# Nanobody design against RutC family protein PH0854

The target is RutC family protein PH0854 from Simkania.

Target sequence: MSEIQFVETNEAAQPLGHYSQAVIHNGVVYVATQLGIVPSKPIVVGSIEEQTYAALSNVQAILHAAGSDLTKVLKITIYLSDIQLWEQVNTVYMQFFKDHKPARGVIPCGTFHKGFQIAIDTIASL

Starting nanobody, numbered sequentially along the chain: QVQLVESGGGLVQAGGSLRLSCAASGSTDRIYYMGWYRQAPGKQRELVAAILVFGRLEYADSVKGRFTLSRDNAKNTVYLQMNSLKPEDTAVYYCNVLKGGDYWGQGTQVTVSS

Predicted structure:
């Protein structure tokens, strides 16, 4: 049984509690849920496009630190405070994923920490 | 990673104008924003102007109406047009790029004489 590896990078939002940015086990990268928090800056809720860009940038930075990348994303779950935000989110989402089509969930829910409107949960291979 | 090349500073009389330029090179994908901070001796570094990834502009209150930030996306370059300069604008101006973390230029001196 392989050991669990813990991922850390300053290129993504730092954890706000007792968790790792990602863990790696048996060739799979489990990325902690990402909000649109911009690393090294005060927490400010931007437009939904800005939040999506920041959240996906955090995912990408964490995957890079793990030795992975967006083309290796297996499952992505996008939580939204309002499903009517999806079109704006999808425009940004497509810029990041381009031709790669991971398994995807889009789930409406309540608002997040500090009033953020999107959270992104990601599982990738190495 | 990201290299920043600044230009355009110098000495100018009050009421004059200067144009600062900052070109980013290297790994320039996923830039959140580009802009300018300034620091006068003995003071904290403060935001002057920034442009975010989707075009939203932020200006310090002290420069609104006098300074204009623009970006050439093809060249990954931002320009700060500084008009109606005042002695209190005297500072070292630093280019800033946010990509995951902050990248800073070496700084360029702007001196406004009365």
């Amino acid at each position: 049984m392989s050991e669990i590896q813990f991922v850390e990078t300053n290129e993504a939002a730092q954890p706000l509690g007792h968790y790792s940015q990602a863990v790696i086990h048996n060739g799979v990268v489990y990325v902690a849920t990402q909000l649109g928090i911009v690393p090294s800056k005060p927490i400010v809720v931007g437009s939904i496009e800005e939040q999506t860009y920041a959240a996906l940038s955090n995912v990408q930075a964490i995957l890079h630190a793990a030795g992975s990348d967006l083309t290796k994303v297996l499952k992505i779950t996008i939580y939204l405070s309002d499903i009517q935000l999806w079109e704006q989110v999808n425009t940004v989402y497509m810029q990041f994923f381009k031709d790669h089509k991971p398994a995807r969930g889009v789930i409406p829910c309540g608002t997040f920490h500090k009033g953020f409107q999107i959270a992104i949960d990601t599982i990738a291979s190495l | 990673q990201v290299q920043l090349v600044e230009s355009g500073g110098g000495l100018v009389q009050a009421g004059g104008s200067l144009r600062l330029s900052c070109a980013a090179s290297g790994s320039t994908d996923r830039i959140y924003y580009m802009g300018w901070y300034r620091q006068a001796p003995g003071k904290q570094r403060e935001l002057v102007a920034a442009i975010l990834v989707f075009g939203r502009l932020e200006y310090a209150d002290s420069v609104k109406g006098r300074f204009t930030l623009s970006r050439d996306n093809a060249k990954n370059t931002v320009y700060l047009q500084m008009n109606s300069l005042k002695p209190e604008d005297t500072a070292v101006y630093y280019c800033n790029v946010l990509k995951g973390g902050d990248y800073w230029g070496q700084g360029t001196q702007v001196t406004v004489s009365s």

All structures and outcomes here are computed predictions, not laboratory measurements.

## Arg30 and the CDR3 loop

Trial 1 puts glutamine in place of the binder's Arg30 and tryptophan in place of its Asn96. The arginine hydrogen-bonds to target Gln60 and lies against Gln60 and Phe96, while the asparagine only grazes target Lys41. Compared with the starting design, the first incumbent, the mutant is predicted to bind worse. No reliable pose emerges, and either the shorter reach of glutamine or the bulk of tryptophan could be responsible.

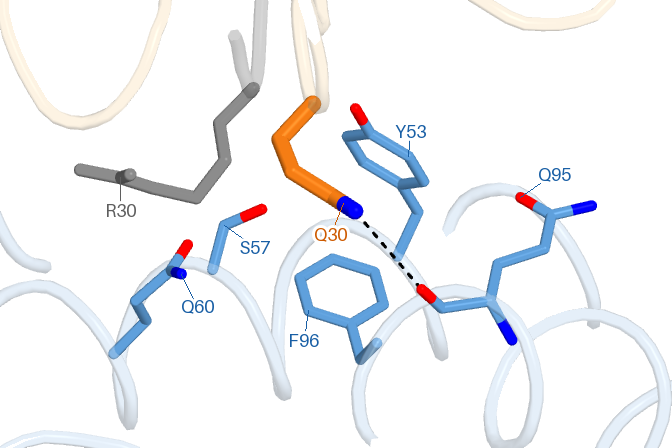
Glutamine in place of Arg30 near target Tyr53, Gln60 and Phe96, with the old side chain gray, the new one orange and target residues blue. In every panel, a dashed line is a polar contact in that particular model; a bond that most other predictions lack is treated as absent in the text.

Trial 2 puts serine in place of CDR3's Asp102, which forms a salt bridge with target Lys41. When serine is introduced, predicted binding is greatly weakened. The complex has no dependable placement. Serine is short and neutral, so the loss of the charge pair is the likely cause.

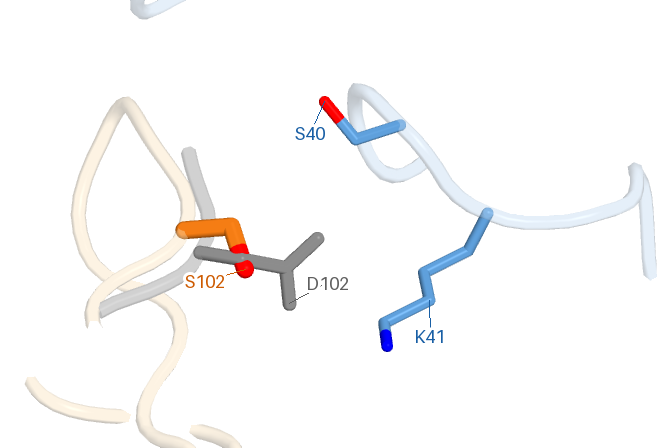
Serine in place of Asp102, laid onto the earlier pose beside target Ser40 and Lys41.

Trial 3 combines glycine in place of binder Asn96 with isoleucine in place of Gly100. Asn96 skims target Lys41, and Gly100 brushes target Asn10, Glu11 and Pro39. Predicted binding goes down sharply, and the pose becomes uncertain. Removing one glycine and adding another may change the loop's preferred shape, though neither mutation can be singled out.

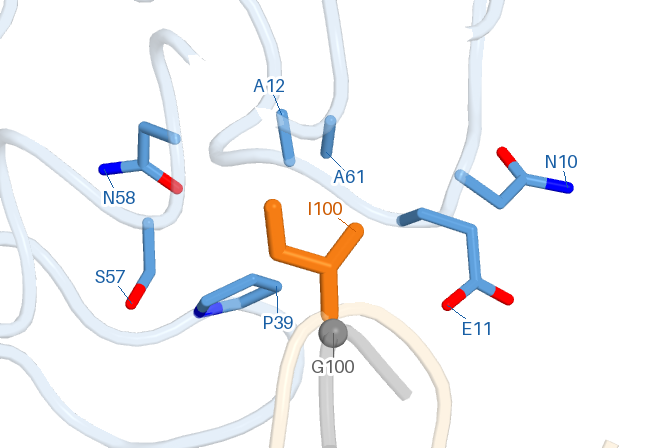
Isoleucine in place of Gly100, laid onto the earlier pose near target Asn10, Glu11 and Pro39.

Trial 4 tests glutamine in place of binder Gly101, which has only a faint contact with target Glu11. Introducing it keeps the predicted affinity about the same. The glutamine touches Glu11 just as lightly, suggesting that there is room for a side chain here but that a neutral amide gains little. The incumbent stays.

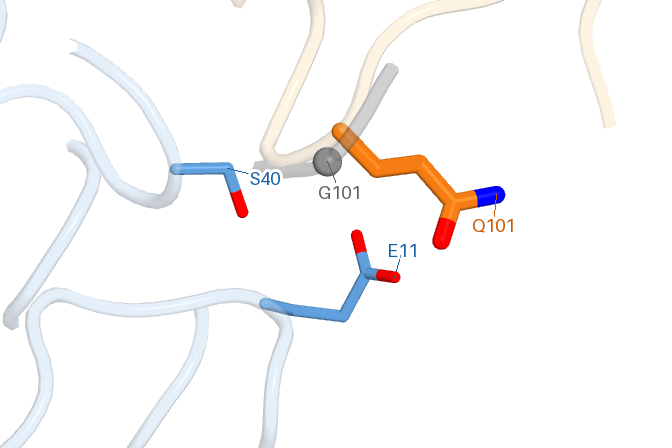
Glutamine in place of Gly101, with target Glu11 and Ser40.

Trial 5 puts histidine in place of binder Leu98, which rests against target Val38 and Lys41. Histidine makes for a better predicted binder. It keeps both contacts and adds a hydrogen bond to the backbone of target Pro39. The ring probably covers much the same surface as leucine while offering a donor to the loop's carbonyl oxygen. The His98 design becomes the incumbent.

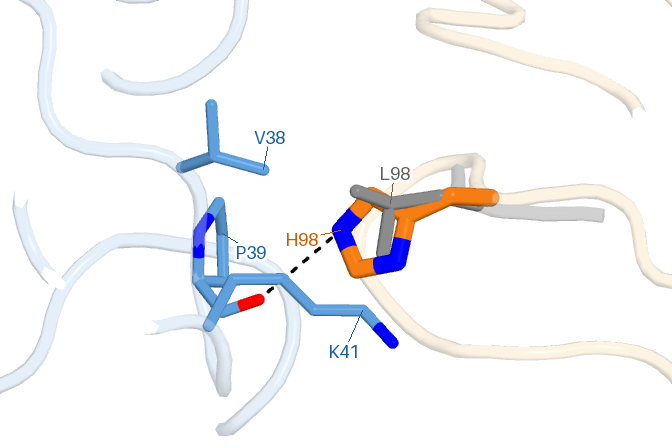
Histidine in place of Leu98, with target Val38, Pro39 and Lys41.

## Tyr33 and the CDR2 loop

Trial 6 puts glutamate in place of CDR1's Tyr33, which lies along target Lys41 and hydrogen-bonds to it. Relative to the incumbent, this mutant is predicted to bind far worse, and its position on the target is unresolved. An acid beside a lysine looks attractive, but binder Asp102 already pairs with that charge. Another carboxylate may be unwelcome, or the site may need a ring.

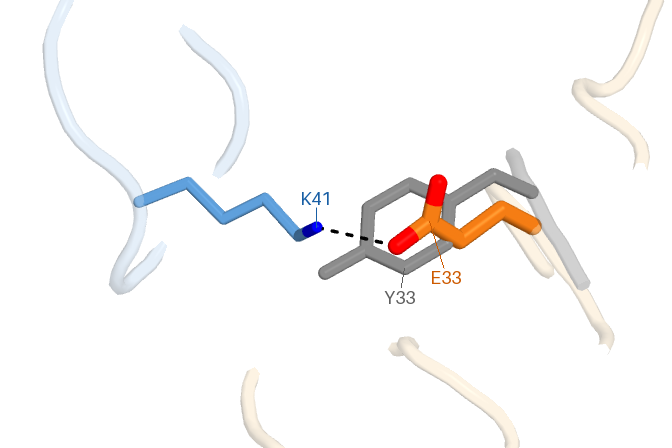
Glutamate in place of Tyr33, with target Lys41.

Trial 7 tries lysine in place of CDR2's Phe54, whose ring sits against target Glu49, Glu50, Tyr53 and Val92. With lysine, modelled binding is much weaker, and no trustworthy pose is found. The nearby glutamates do not rescue it, which suggests that the ring uses this patch mainly as a packing surface.

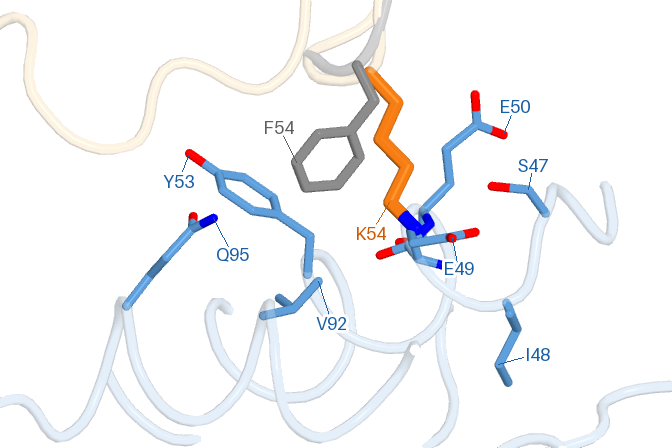
Lysine in place of Phe54, laid onto the earlier pose among target Glu49, Glu50, Tyr53 and Val92.

Trial 8 puts aspartate in place of the same Phe54. Expected binding falls steeply, again without a settled pose. Aspartate probably gives up the ring's packing while also bringing negative charge toward target Glu49 and Glu50.

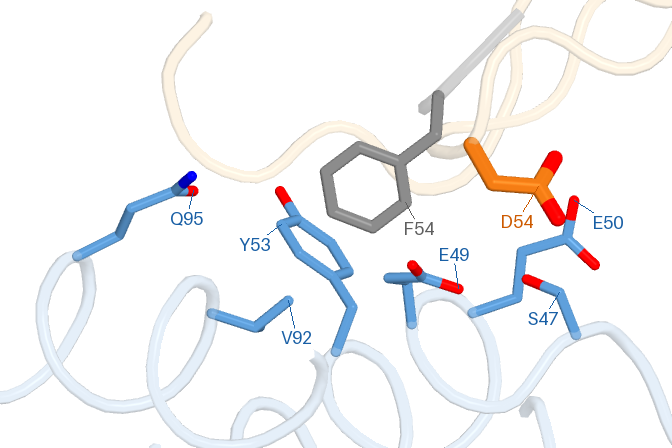
Aspartate in place of Phe54, laid onto the earlier pose near target Glu49, Glu50 and Tyr53.

Trial 9 tests methionine in place of Phe54. This mutation lowers predicted affinity a great deal and leaves the placement in doubt. Since a hydrophobic side chain fares as poorly as the charged ones, the patch seems to need the flat, rigid shape of an aromatic ring.

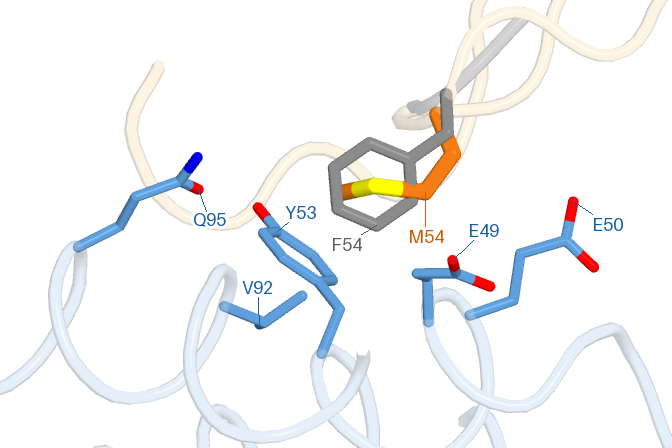
Methionine in place of Phe54, with target Glu49, Glu50, Tyr53 and Val92.

Trial 10 puts tyrosine in place of binder Arg56, the salt-bridge partner of target Glu50. The result is a worse predicted binder. Tyrosine meets target Val44, Gly46 and Glu50, and the backbone of binder residues 54 to 56 now hydrogen-bonds to Glu50. In CDR1, Arg30 gains a hydrogen bond to target Gln95 but loses its packing with Gln60, and both Arg30 and Ile31 lose backbone hydrogen bonds to target Tyr53. The new contacts apparently do not repay the lost salt bridge and the disturbance to CDR1.

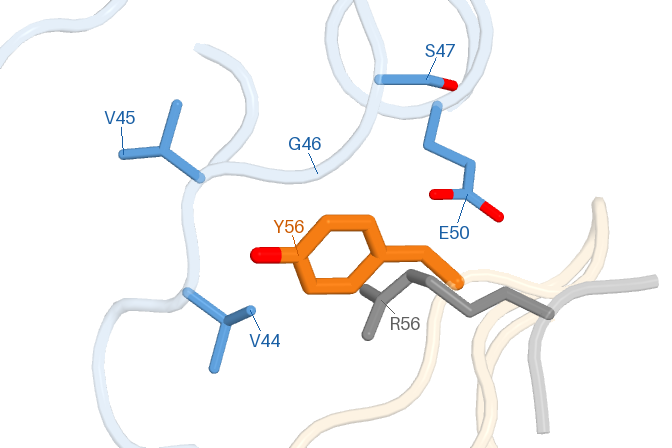
Tyrosine in place of Arg56, with target Val44, Gly46 and Glu50.

## Around the target's Tyr53, Gln60 and Glu11

Trial 11 pairs lysine in place of binder Arg30 with leucine in place of His98. Arg30 contacts target Tyr53, Gln60 and Phe96, and His98 contacts Val38, Pro39 and Lys41. Against the incumbent, the pair is predicted to be far worse, with no clear pose. Leucine undoes the gain of trial 5, and lysine may be a poor substitute for arginine's broad guanidinium group, but their shares are not separated.

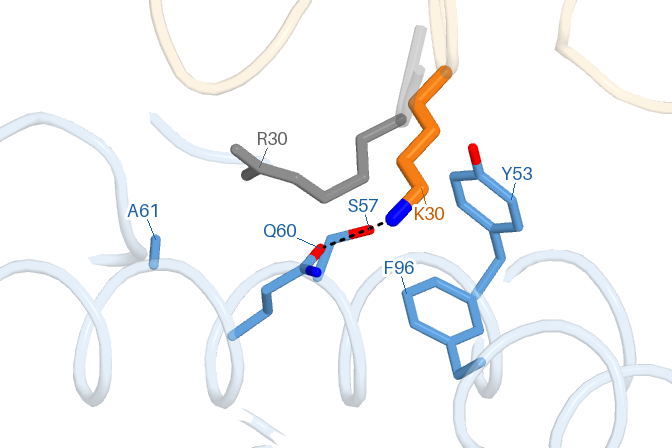
Lysine in place of Arg30, with target Tyr53, Gln60 and Phe96.

Trial 12 puts arginine in place of binder Leu52 and tryptophan in place of Val53. These residues lean on target Glu50 and Tyr53, respectively. When both are introduced, predicted binding is severely weakened and the docking becomes unreliable. Two larger side chains may crowd the neighboring binder Phe54, though either mutation alone could be the cause.

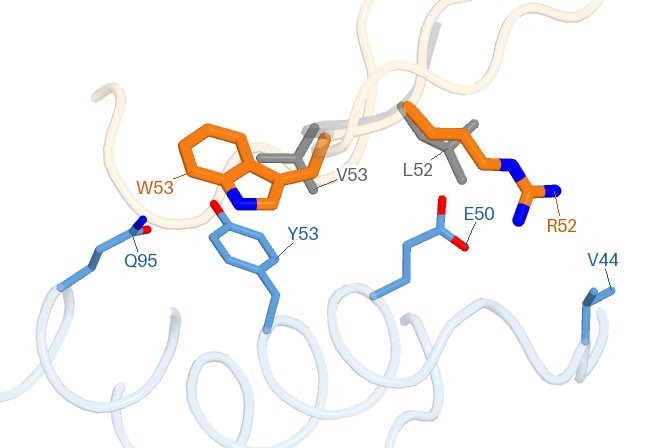
Arginine in place of Leu52 and tryptophan in place of Val53, with target Glu50 and Tyr53.

Trial 13 puts arginine in place of binder Gly101, which makes no lasting contact with the target in the incumbent. Predicted binding goes up. The arginine forms a salt bridge with target Glu11. Because glutamine made no real difference here, the positive charge and extra reach are the likely source of the gain. The new incumbent carries His98 and Arg101.

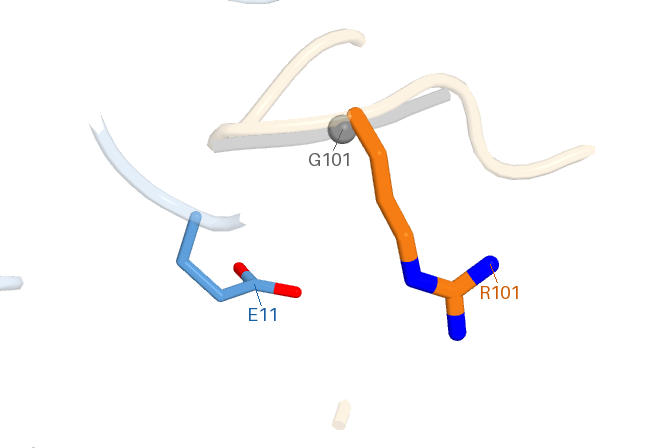
Arginine in place of Gly101, with target Glu11.

Trial 14 tests alanine in place of binder Arg30, which lies against target Gln60 and Phe96 and makes a backbone hydrogen bond to Tyr53. Introducing alanine lowers the predicted affinity. It only skims Tyr53 and Gln60, so the long side chain probably contributes useful packing and may help seat the backbone. This trial isolates position 30, which the earlier pairs did not.

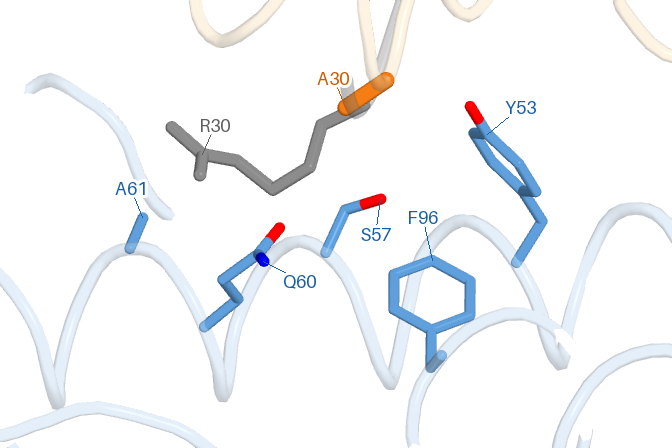
Alanine in place of Arg30, with target Tyr53, Gln60 and Phe96.

Trial 15 puts isoleucine in place of both Arg30 and Tyr32 in the binder. Arg30 has the contacts just described, and Tyr32 nestles against target Val38 and Tyr53. The pair makes for a much worse predicted binder, whose pose cannot be pinned down. Isoleucine offers neither arginine's reach nor tyrosine's flat face, and both losses may count.

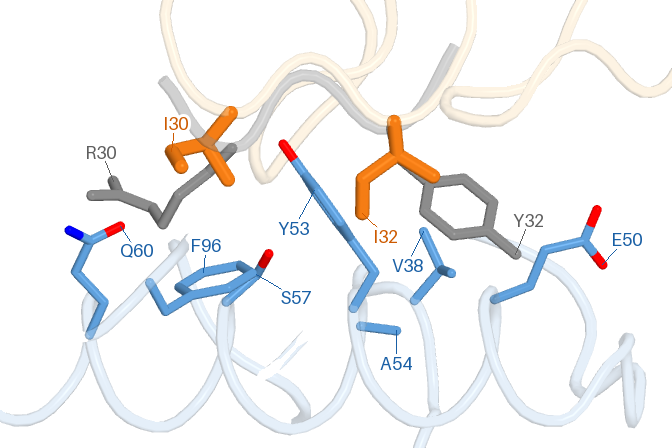
Isoleucine in place of Arg30 and Tyr32, with target Val38, Tyr53, Gln60 and Phe96.

Trial 16 combines isoleucine in place of binder Leu52, now only lightly touching target Glu50, with aspartate in place of Gly100, which grazes target Asn10, Glu11 and Pro39. The mutant is predicted to be roughly equivalent to the incumbent, which stays. Ile52 sits more firmly against Glu50. Asp100 makes a backbone hydrogen bond to target Ser40 and touches Glu11, bringing like charges together. Binder Arg101 loses its salt bridge, and His98 trades target Val38 for Ser40. The gains and losses plausibly cancel.

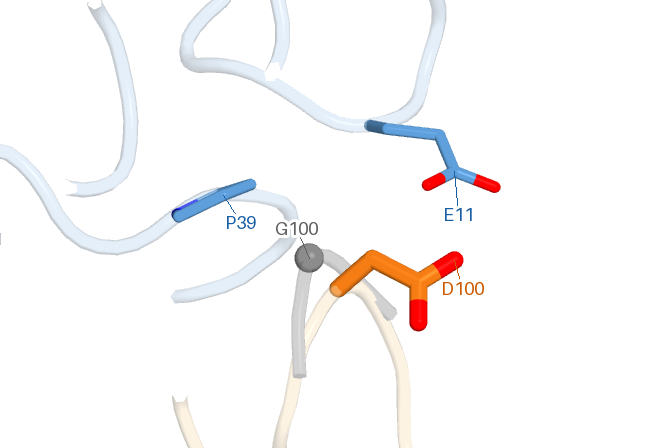
Aspartate in place of Gly100, with target Glu11 and Pro39.

Trial 17 puts leucine in place of binder Ile31, whose backbone hydrogen-bonds to target Tyr53. With this mutation, predicted binding is greatly weakened. Yet the hydrogen bond survives, and binder His98 and Arg101 gain packing with target Pro39 and Glu11, respectively. The contacts do not explain the drop.

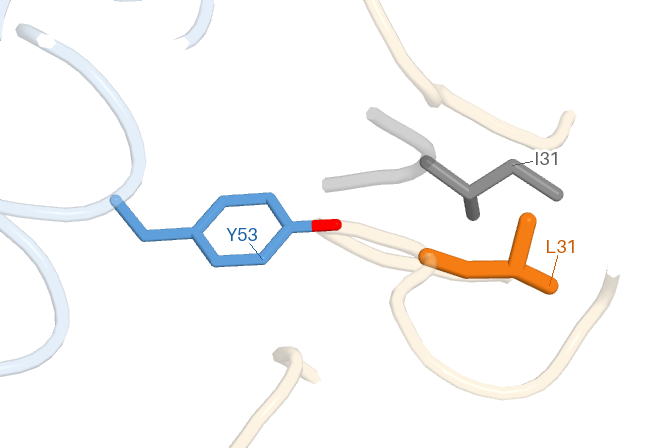
Leucine in place of Ile31, with target Tyr53.

Trial 18 pairs histidine in place of binder Tyr33 with tyrosine in place of Gly100. Tyr33 packs and hydrogen-bonds with target Lys41, while Gly100 brushes target Asn10, Glu11 and Pro39. Expected binding rises, and this design becomes the incumbent.

Tyr100 spreads across Asn10, Glu11 and Pro39, and its backbone hydrogen-bonds to target Ser40, while His33 keeps only a faint contact with Lys41. The salt bridge to Glu11 passes from binder Arg101 to Arg30, which also reaches target Ala61. Binder Tyr32 gains target Pro39, and His98 loses Val38. The new ring at position 100 may fill space that glycine left empty, but neither mutation is tested alone.

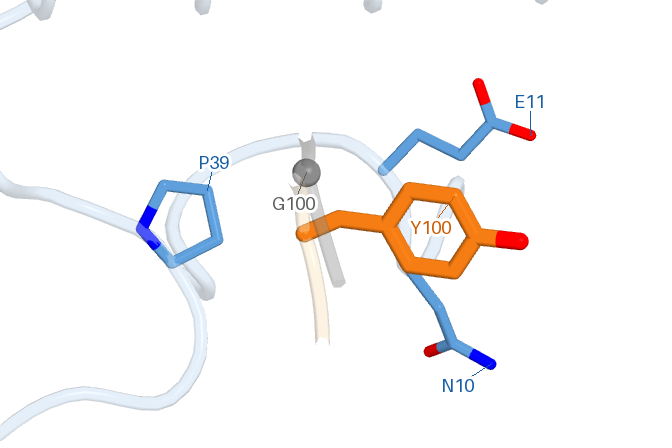
Tyrosine in place of Gly100, with target Asn10, Glu11 and Pro39.

Trial 19 tests leucine in place of Ile31 in this new background, where the isoleucine's backbone still bonds to target Tyr53. Introducing it lowers predicted affinity sharply, this time without a credible pose. The repeated loss suggests that isoleucine's branching close to the backbone helps shape CDR1, although the contacts cannot confirm this.

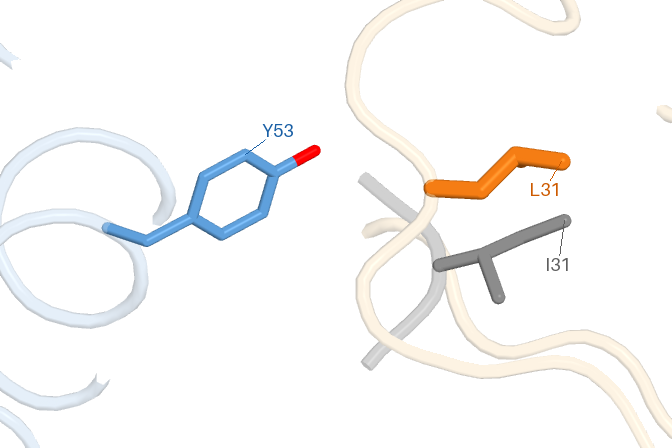
Leucine in place of Ile31 in the trial 18 design, with target Tyr53.

## The interface as a whole

The best design is that of trial 18, carrying His33, His98, Tyr100 and Arg101. It is predicted to bind far better than the starting nanobody, with moderate confidence in the modelled interface.

Final sequence: QVQLVESGGGLVQAGGSLRLSCAASGSTDRIYHMGWYRQAPGKQRELVAAILVFGRLEYADSVKGRFTLSRDNAKNTVYLQMNSLKPEDTAVYYCNVHKYRDYWGQGTQVTVSS

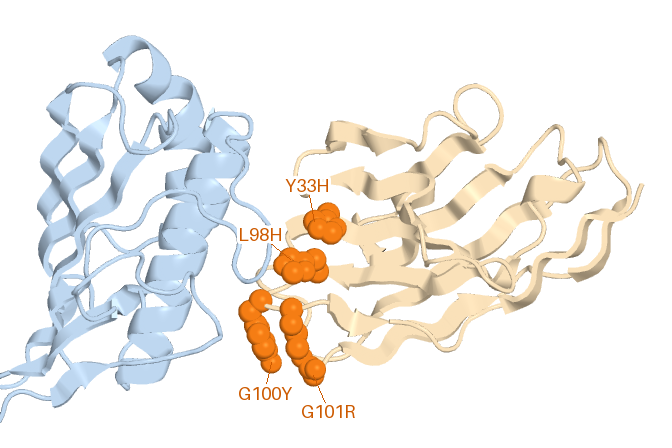
The final complex, with the target pale blue, the binder pale orange and side chains that differ from the start as orange spheres.

On the target's helices, the predictions favor an aromatic ring at binder position 54, against Glu49, Glu50, Tyr53 and Val92, and an arginine at 56 to pair with Glu50. Binder Val53, Tyr32 and the backbone of Ile31 gather around target Tyr53. Position 30 is best served by arginine, which spans target Ser57, Gln60 and Ala61 and reaches Glu11.

On the target's loops, they favor an acid at binder position 102 for Lys41 and a histidine at 98 to bond with the Pro39 backbone. Tyrosine at 100 covers Asn10, Glu11 and Pro39, though its benefit is seen only together with His33. Arginine at 101 helps when introduced, but its salt bridge is absent from the final model.

The predictions argue against charged or flexible replacements for binder Phe54, glutamate at 33, leucine at 31, shortening Arg30, and giving up the salt bridges of Arg56 or Asp102.